Changing a minibinder against YbeY

The target is endoribonuclease YbeY from Laurasiatheria.

Target sequence: MSLVLRNLQRAVPIRRVPLRKRMEIVRSTLGVQKFDLGIICVDNKSIQHINRVYREKNIPTDVLSFPFHENIKAGELPQPDFQDDYNLGDIFLGVEYIFQQCKGDEDYYDILTVTATHGLCHLLGFTHSTEAEWQKMYQKEKQVLEELSRRTGTSLQPLSRGLF

Starting binder, 83 residues: LSAAAKAKLTKAELQELAAEEIERNASKEGNLTEEEKEIDFGNETEGDEEFEAFIRRRIASGKYPELWEFALELFEEQKRLNQ

This is the structural model for those sequences.
């Protein structure tokens, strides 16, 4: 098993099958299909708790990423020596928070997809602490989302506003 | 509906609003299978054994122990509510 997608909340309903299909395309485009990945959908209370424990922020948020491999350079894939280390880490996706933040003209599943993609890029060592890092992450996200859009007939763009 | 307006909704109202938006969006996406249209309300029991194994692998890795202890708590509560 390579992608685990689990809904651990009841605050908002989700469509897991379309989200899984989109994220499989994202993994393929990034060349990481052989790595384990968990995407865990949680509500505001739960992601706020995690955010407090690991980021010292007692507020809900849209996504938190927990890399298995630390110190990966952005743009380079991990090359572990052992099969058990083919693991990207995991993403906790704040699906209630994302739904609450979506404007009336935004597609909730598009925002879920883009947000999860952003979280996956974090697992791969992309950051946005400097302008150069931010540009590199944005270009990777754009590349992935353009391919996803082509394959699905949608029009997805990286998050460039205050959802993060 | 604005983010501020959504923040004032009860939990049931928010869930109903989200379900309505999901159904509207599914109607716009022609050629979806019945499985792709399925809405998950957080009451699934399929895959519980596989997900427990997943959590146990994460715990065994030793990384982020507070995270996975909390995730296990969420999973156990979900199982309790689904009974």
């Amino acid at each position: 098993m390579s992608l685990v997608l689990r809904n651990l909340q009841r605050a908002v309903p989700i469509r897991r099958v379309p989200l899984r299909k989109r994220m499989e395309i994202v993994r393929s485009t990034l060349g990481v299909q052989k790595f384990d990945l968990g995407i865990i959908c949680v509500d505001n209370k739960s992601i706020q708790h995690i955010n407090r424990v690991y980021r010292e922020k007692n507020i809900p948020t849209d996504v938190l990423s927990f890399p298995f491999h630390e110190n990966i350079k952005a743009g380079e894939l991990p090359q572990p020596d052992f099969q058990d280390d083919y693991n990207l880490g995991d993403i906790f996706l704040g699906v209630e928070y994302i739904f609450q933040q979506c404007k009336g003209d935004e597609d909730y599943y598009d925002i879920l997809t883009v947000t999860a993609t952003h979280g996956l890029c974090h697992l791969l060592g992309f950051t946005h602490s400097t302008e150069a890092e931010w540009q590199k992450m944005y270009q990777k996200e754009k590349q992935v989302l353009e391919e996803l859009s082509r394959r699905t007939g949608t029009s997805l763009q990286p998050l460039s506003r205050g959802l993060f | 509906l604005s983010a501020a307006a959504k923040a004032k909704l009860t939990k049931a109202e928010l869930q109903e609003l989200a379900a309505e938006e999901i159904e509207r969006n599914a109607s716009k996406e022609g050629n979806l299978t019945e499985e792709e249209k399925e809405i998950d309300f957080g009451n699934e029991t399929e895959g519980d054994e596989e997900f427990e194994a997943f959590i146990r692998r994460r715990i065994a890795s030793g990384k982020y122990p507070e995270l996975w202890e909390f995730a296990l708590e969420l999973f156990e509560e979900q199982k309790r509510l689904n009974q």

Every structure and binding outcome here comes from a computed prediction, not a measurement.

Q: Binder Glu49, in helix 3, has no steady contact with the target. What is the expected binding outcome of Glu49Asp?

A: Probably unchanged binding. Aspartate keeps the negative charge on a shorter side chain and makes no lasting contact either. The starting binder remains the working design.

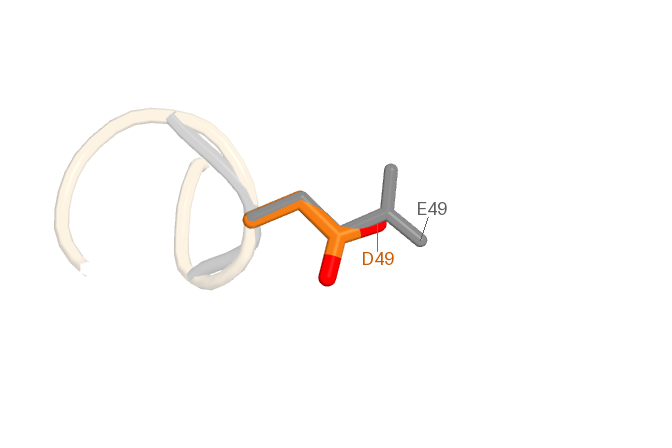
Glu49Asp, with the old side chain gray and the new one orange; target residues, blue in these close-ups, are too distant to be drawn here. In every panel, a dashed line is a polar contact in that particular model; the text counts only contacts that most of the models share.

Q: Binder Ser27, in helix 2, does not reliably reach the target. In what direction, if any, would Ser27Ala move predicted binding?

A: No direction; the prediction stays put. Alanine is also out of contact, so the lost hydroxyl probably matters little. Ser27 stays.

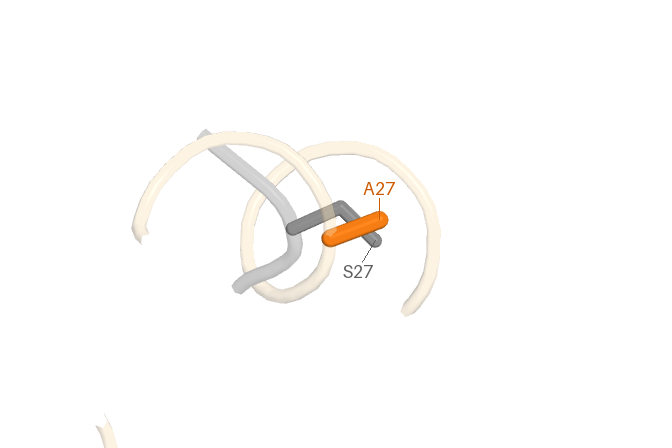
Ser27Ala, with no target residue near enough to draw.

Q: Binder Leu81, in helix 4, rests against target Arg10 and hydrogen-bonds to it through the backbone. If the Leu81Tyr variant were made, would it lose grip?

A: No, its modelled grip stays about the same. Tyrosine also lies against Arg10 and hydrogen-bonds to it, but binder Gly42 and Asn82 lose their bonds to that arginine, perhaps offsetting any benefit. Leu81 stays.

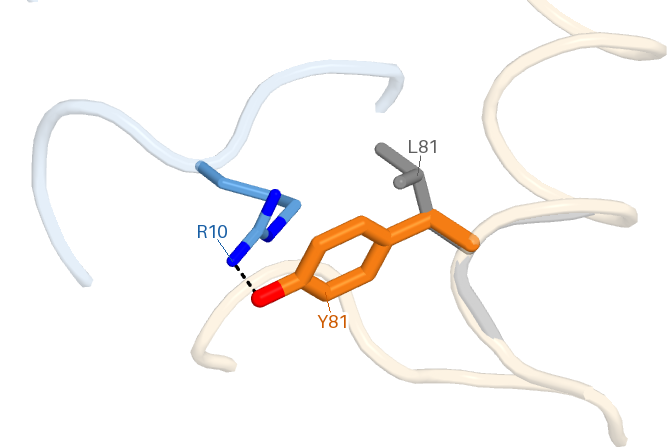
Leu81Tyr beside target Arg10.

Q: Binder Asp48, in helix 3, forms a salt bridge with target Arg6. Does Asp48Trp improve predicted affinity?

A: No, predicted affinity is steady. Tryptophan only grazes Arg6, and binder Phe75 loses contact with it, while the backbone of binder Glu46 gains a hydrogen bond to it. The salt bridge seems dispensable, but the change is not kept.

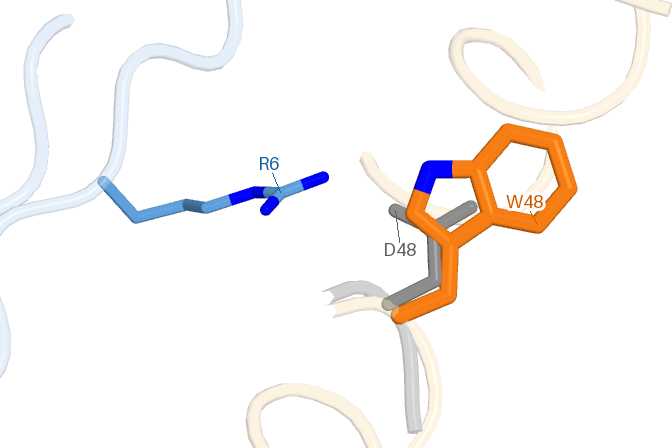
Asp48Trp beside target Arg6.

Q: Binder Gly47, in the loop before helix 3, just brushes target Arg6. What is the expected outcome of Gly47Ala?

A: Probably unchanged binding. Alanine's contact with Arg6 is equally faint, so the added methyl group seems to offer little. Gly47 stays.

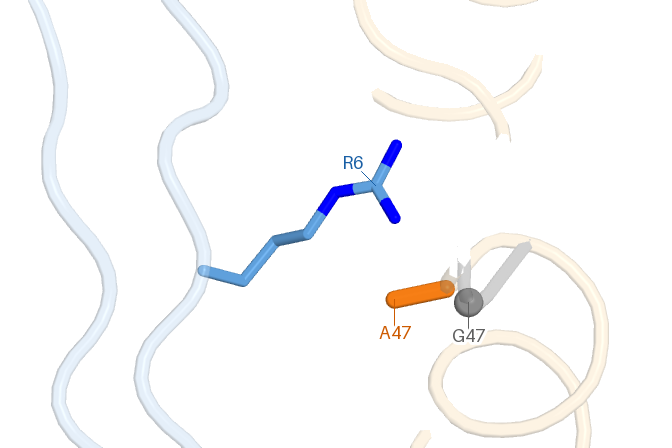
Gly47Ala near target Arg6.

Q: Binder Glu23, in helix 2, makes no lasting target contact. Which way, if at all, would Glu23Lys move predicted binding?

A: Upward in the prediction, and this variant becomes the working design. Lysine has no steady contact either. Neighboring binder Ile22 now meets target Ile14, but that also happens with Ser27Ala without benefit, so the contacts do not explain the gain. Reversing a charge on this acidic binder may act indirectly.

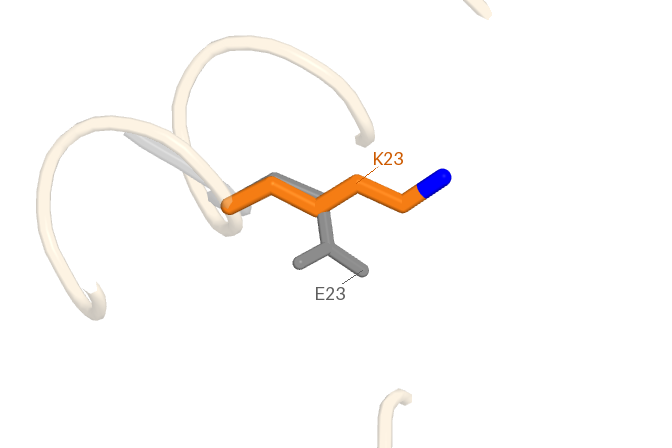
Glu23Lys, with no target residue close enough to show.

Q: Binder Phe41, in the loop between helices 2 and 3, sits against target Pro13. Would the Phe41Leu variant lose grip?

A: Yes, its grip is predicted to loosen. Leucine still reaches Pro13, but elsewhere binder Leu14 loses target Glu96 and binder Phe54 loses target Ile40. Aromatic faces stack well on proline, which a branched side chain may imitate poorly. Phe41 stays.

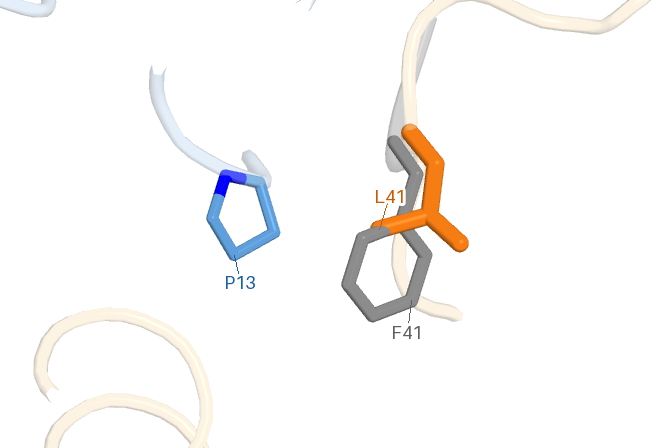
Phe41Leu beside target Pro13.

Q: Binder Phe51, in helix 3, covers target Val4, Arg6, Leu8 and Ile40. Could you tell me whether Phe51Val improves predicted affinity?

A: No, predicted affinity holds about level. Valine keeps only Arg6, and binder Phe75 loses its contact with that residue. The contacts do not explain why giving up so much hydrophobic packing is tolerated. The change is not carried forward.

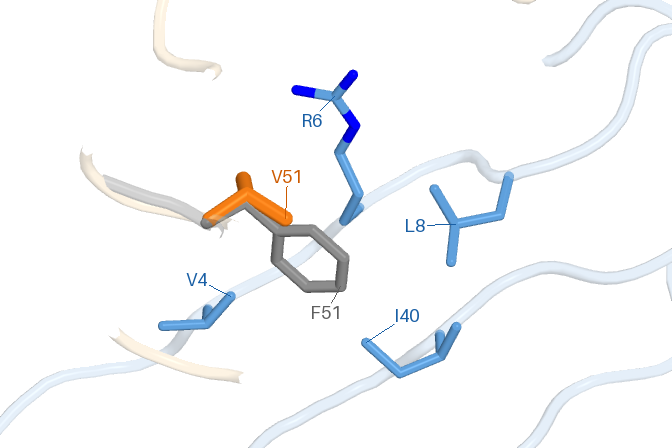
Phe51Val with target Val4, Arg6, Leu8 and Ile40.

Q: Binder Phe41 still lies against target Pro13 in the working design. What binding outcome is expected from Phe41Ala?

A: Probably diminished binding. Alanine merely skims target Asn7, Gln9, Arg10 and Pro13, and binder Ile22 and Leu81 lose contacts with target Ile14 and Arg10, respectively, though new contacts form elsewhere. Since leucine also falls short, this position likely benefits from the ring's size or flat shape. Phe41 is retained.

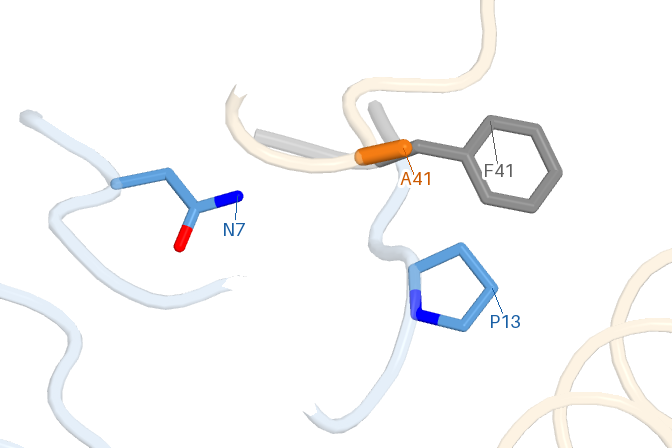
Phe41Ala near target Asn7 and Pro13.

Q: Binder Ala26, in helix 2, makes only glancing contact with target Arg15. In what direction, if any, would Ala26Met move predicted binding?

A: Upward, by the prediction. Methionine settles against Arg15, and binder Gln15 gains contact with target Ala11. A larger nonpolar side chain may suit the space beside the arginine's hydrocarbon stem. The working design now carries Glu23Lys+Ala26Met.

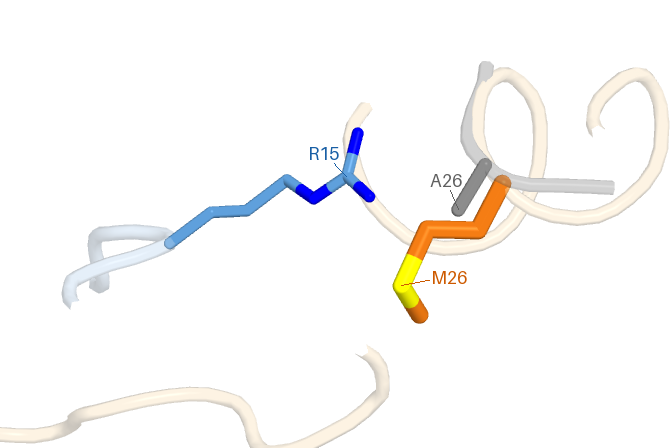
Ala26Met beside target Arg15.

Q: Binder Ile22, in helix 2, nestles against target Pro13, Ile14 and Arg15. If the Ile22Phe variant were made, would it lose grip?

A: Yes, its predicted grip loosens greatly. Phenylalanine keeps those partners and adds target Tyr108, and binder Lys11 reaches target Ala11. However, binder Gln15 loses Ala11 and binder Ala18 loses target Val12. The ring may be too bulky, shifting how helix 2 sits. Ile22 stays.

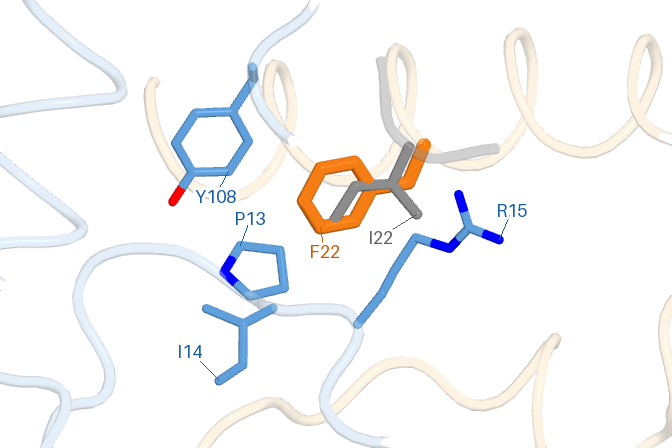
Ile22Phe among target Pro13, Ile14, Arg15 and Tyr108.

Q: Binder Glu38, in the loop after helix 2, lightly touches target Ile14 and Arg15. Does Glu38Asp improve predicted affinity?

A: No, computed affinity is steady. Aspartate grazes target Arg16 instead. Either acid sits at the fringe of this basic patch, so length probably matters little. Glu38 stays.

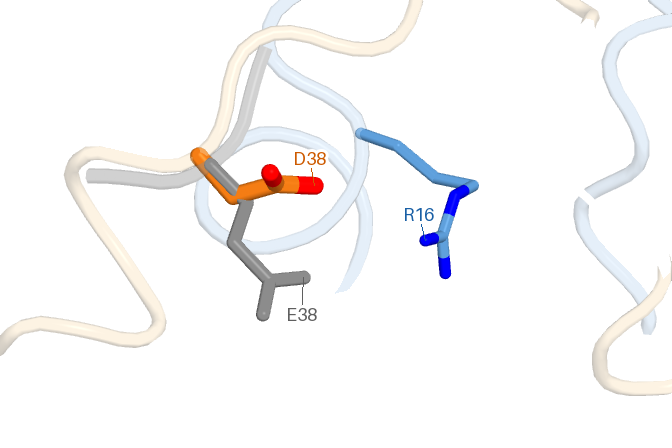
Glu38Asp near target Arg16.

Q: Binder Phe70, in helix 4, lies on target Ser46, His49 and Ile50. What is the expected outcome of Phe70His?

A: Probably unchanged binding. Histidine keeps these contacts and adds a hydrogen bond to Ser46. This partly polar surface seems to accept either ring. Phe70 stays.

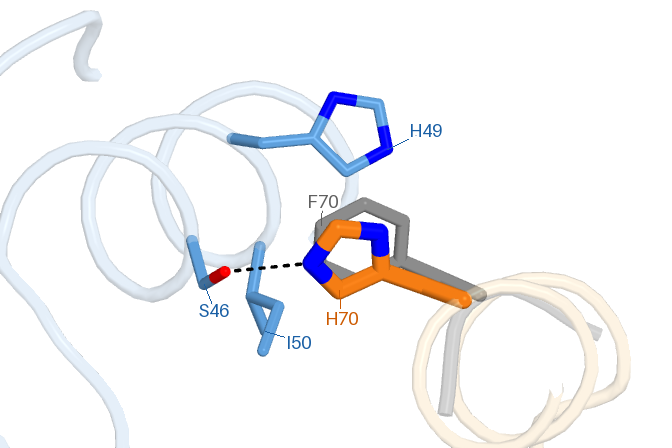
Phe70His with target Ser46, His49 and Ile50.

Q: Binder Glu29, just past helix 2, forms a salt bridge with target Arg15. Which way, if any, would Glu29Lys move predicted binding?

A: Downward in the prediction. The bridge disappears, and lysine lands near the like charge of target Arg22. Trading attraction for repulsion is the likely cause. Glu29 stays.

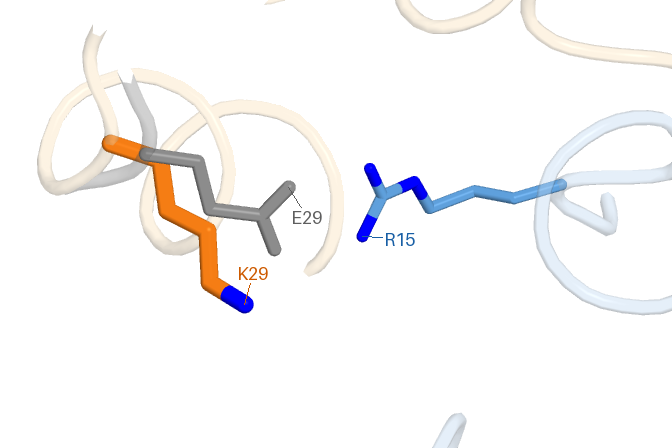
Glu29Lys near target Arg15.

Q: Binder Met26, in helix 2, leans on target Arg15. Would the Met26Ile variant lose grip?

A: No, its predicted grip stays much the same. Isoleucine scarcely reaches Arg15, while binder Glu21 gains a hydrogen bond to the backbone of target Tyr108 but nears the like-charged target Asp107. Nonpolar bulk at position 26 may therefore matter more than close contact with Arg15. Met26 stays.

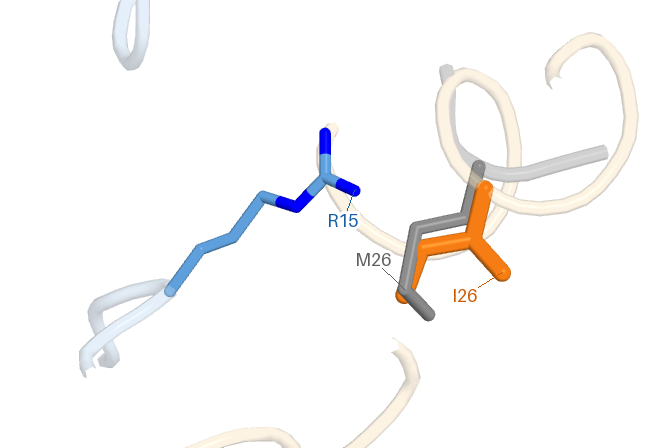
Met26Ile beside target Arg15.

The best design overall is Glu23Lys+Ala26Met. It is predicted to bind far better than the starting binder, and its interface is modelled with confidence.

Final sequence: LSAAAKAKLTKAELQELAAEEIKRNMSKEGNLTEEEKEIDFGNETEGDEEFEAFIRRRIASGKYPELWEFALELFEEQKRLNQ

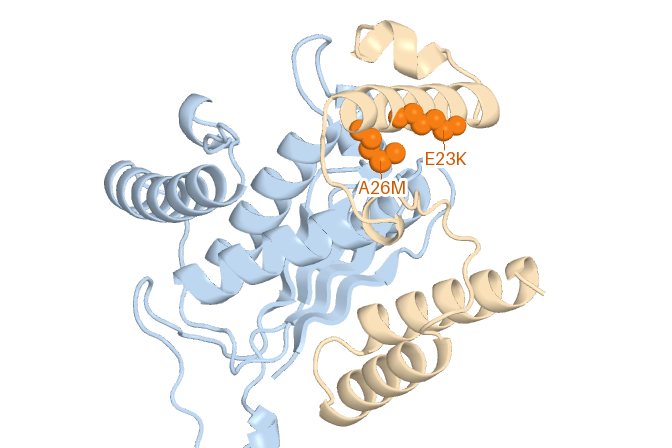
The final complex, with the target pale blue, the binder pale orange and the changed side chains, Lys23 and Met26, as orange spheres.

In the model, binder Leu14, Leu17 and Ala18 cover the target patch around Val12 and Phe99, while binder Tyr64, Leu67 and Trp68 cover the one around Tyr54, Phe66 and Phe92. Binder Asp40 and Arg58 form salt bridges with target Arg16 and Asp90, respectively. None of these positions is varied, so their importance is inferred from contacts alone. Binder positions 48, 51, 70 and 81 also touch the target but tolerate the changes tried.

The clearest preferences lie around target Pro13 to Arg15. The predictions favor a binder with compact, branched isoleucine at 22, an aromatic ring at 41, a sizeable nonpolar residue such as methionine or isoleucine at 26, and an acid at 29 to pair with target Arg15. They also favor lysine over glutamate at 23, for reasons the contacts leave open. They argue against a bulky ring at 22, a smaller aliphatic side chain at 41, and a positive charge at 29.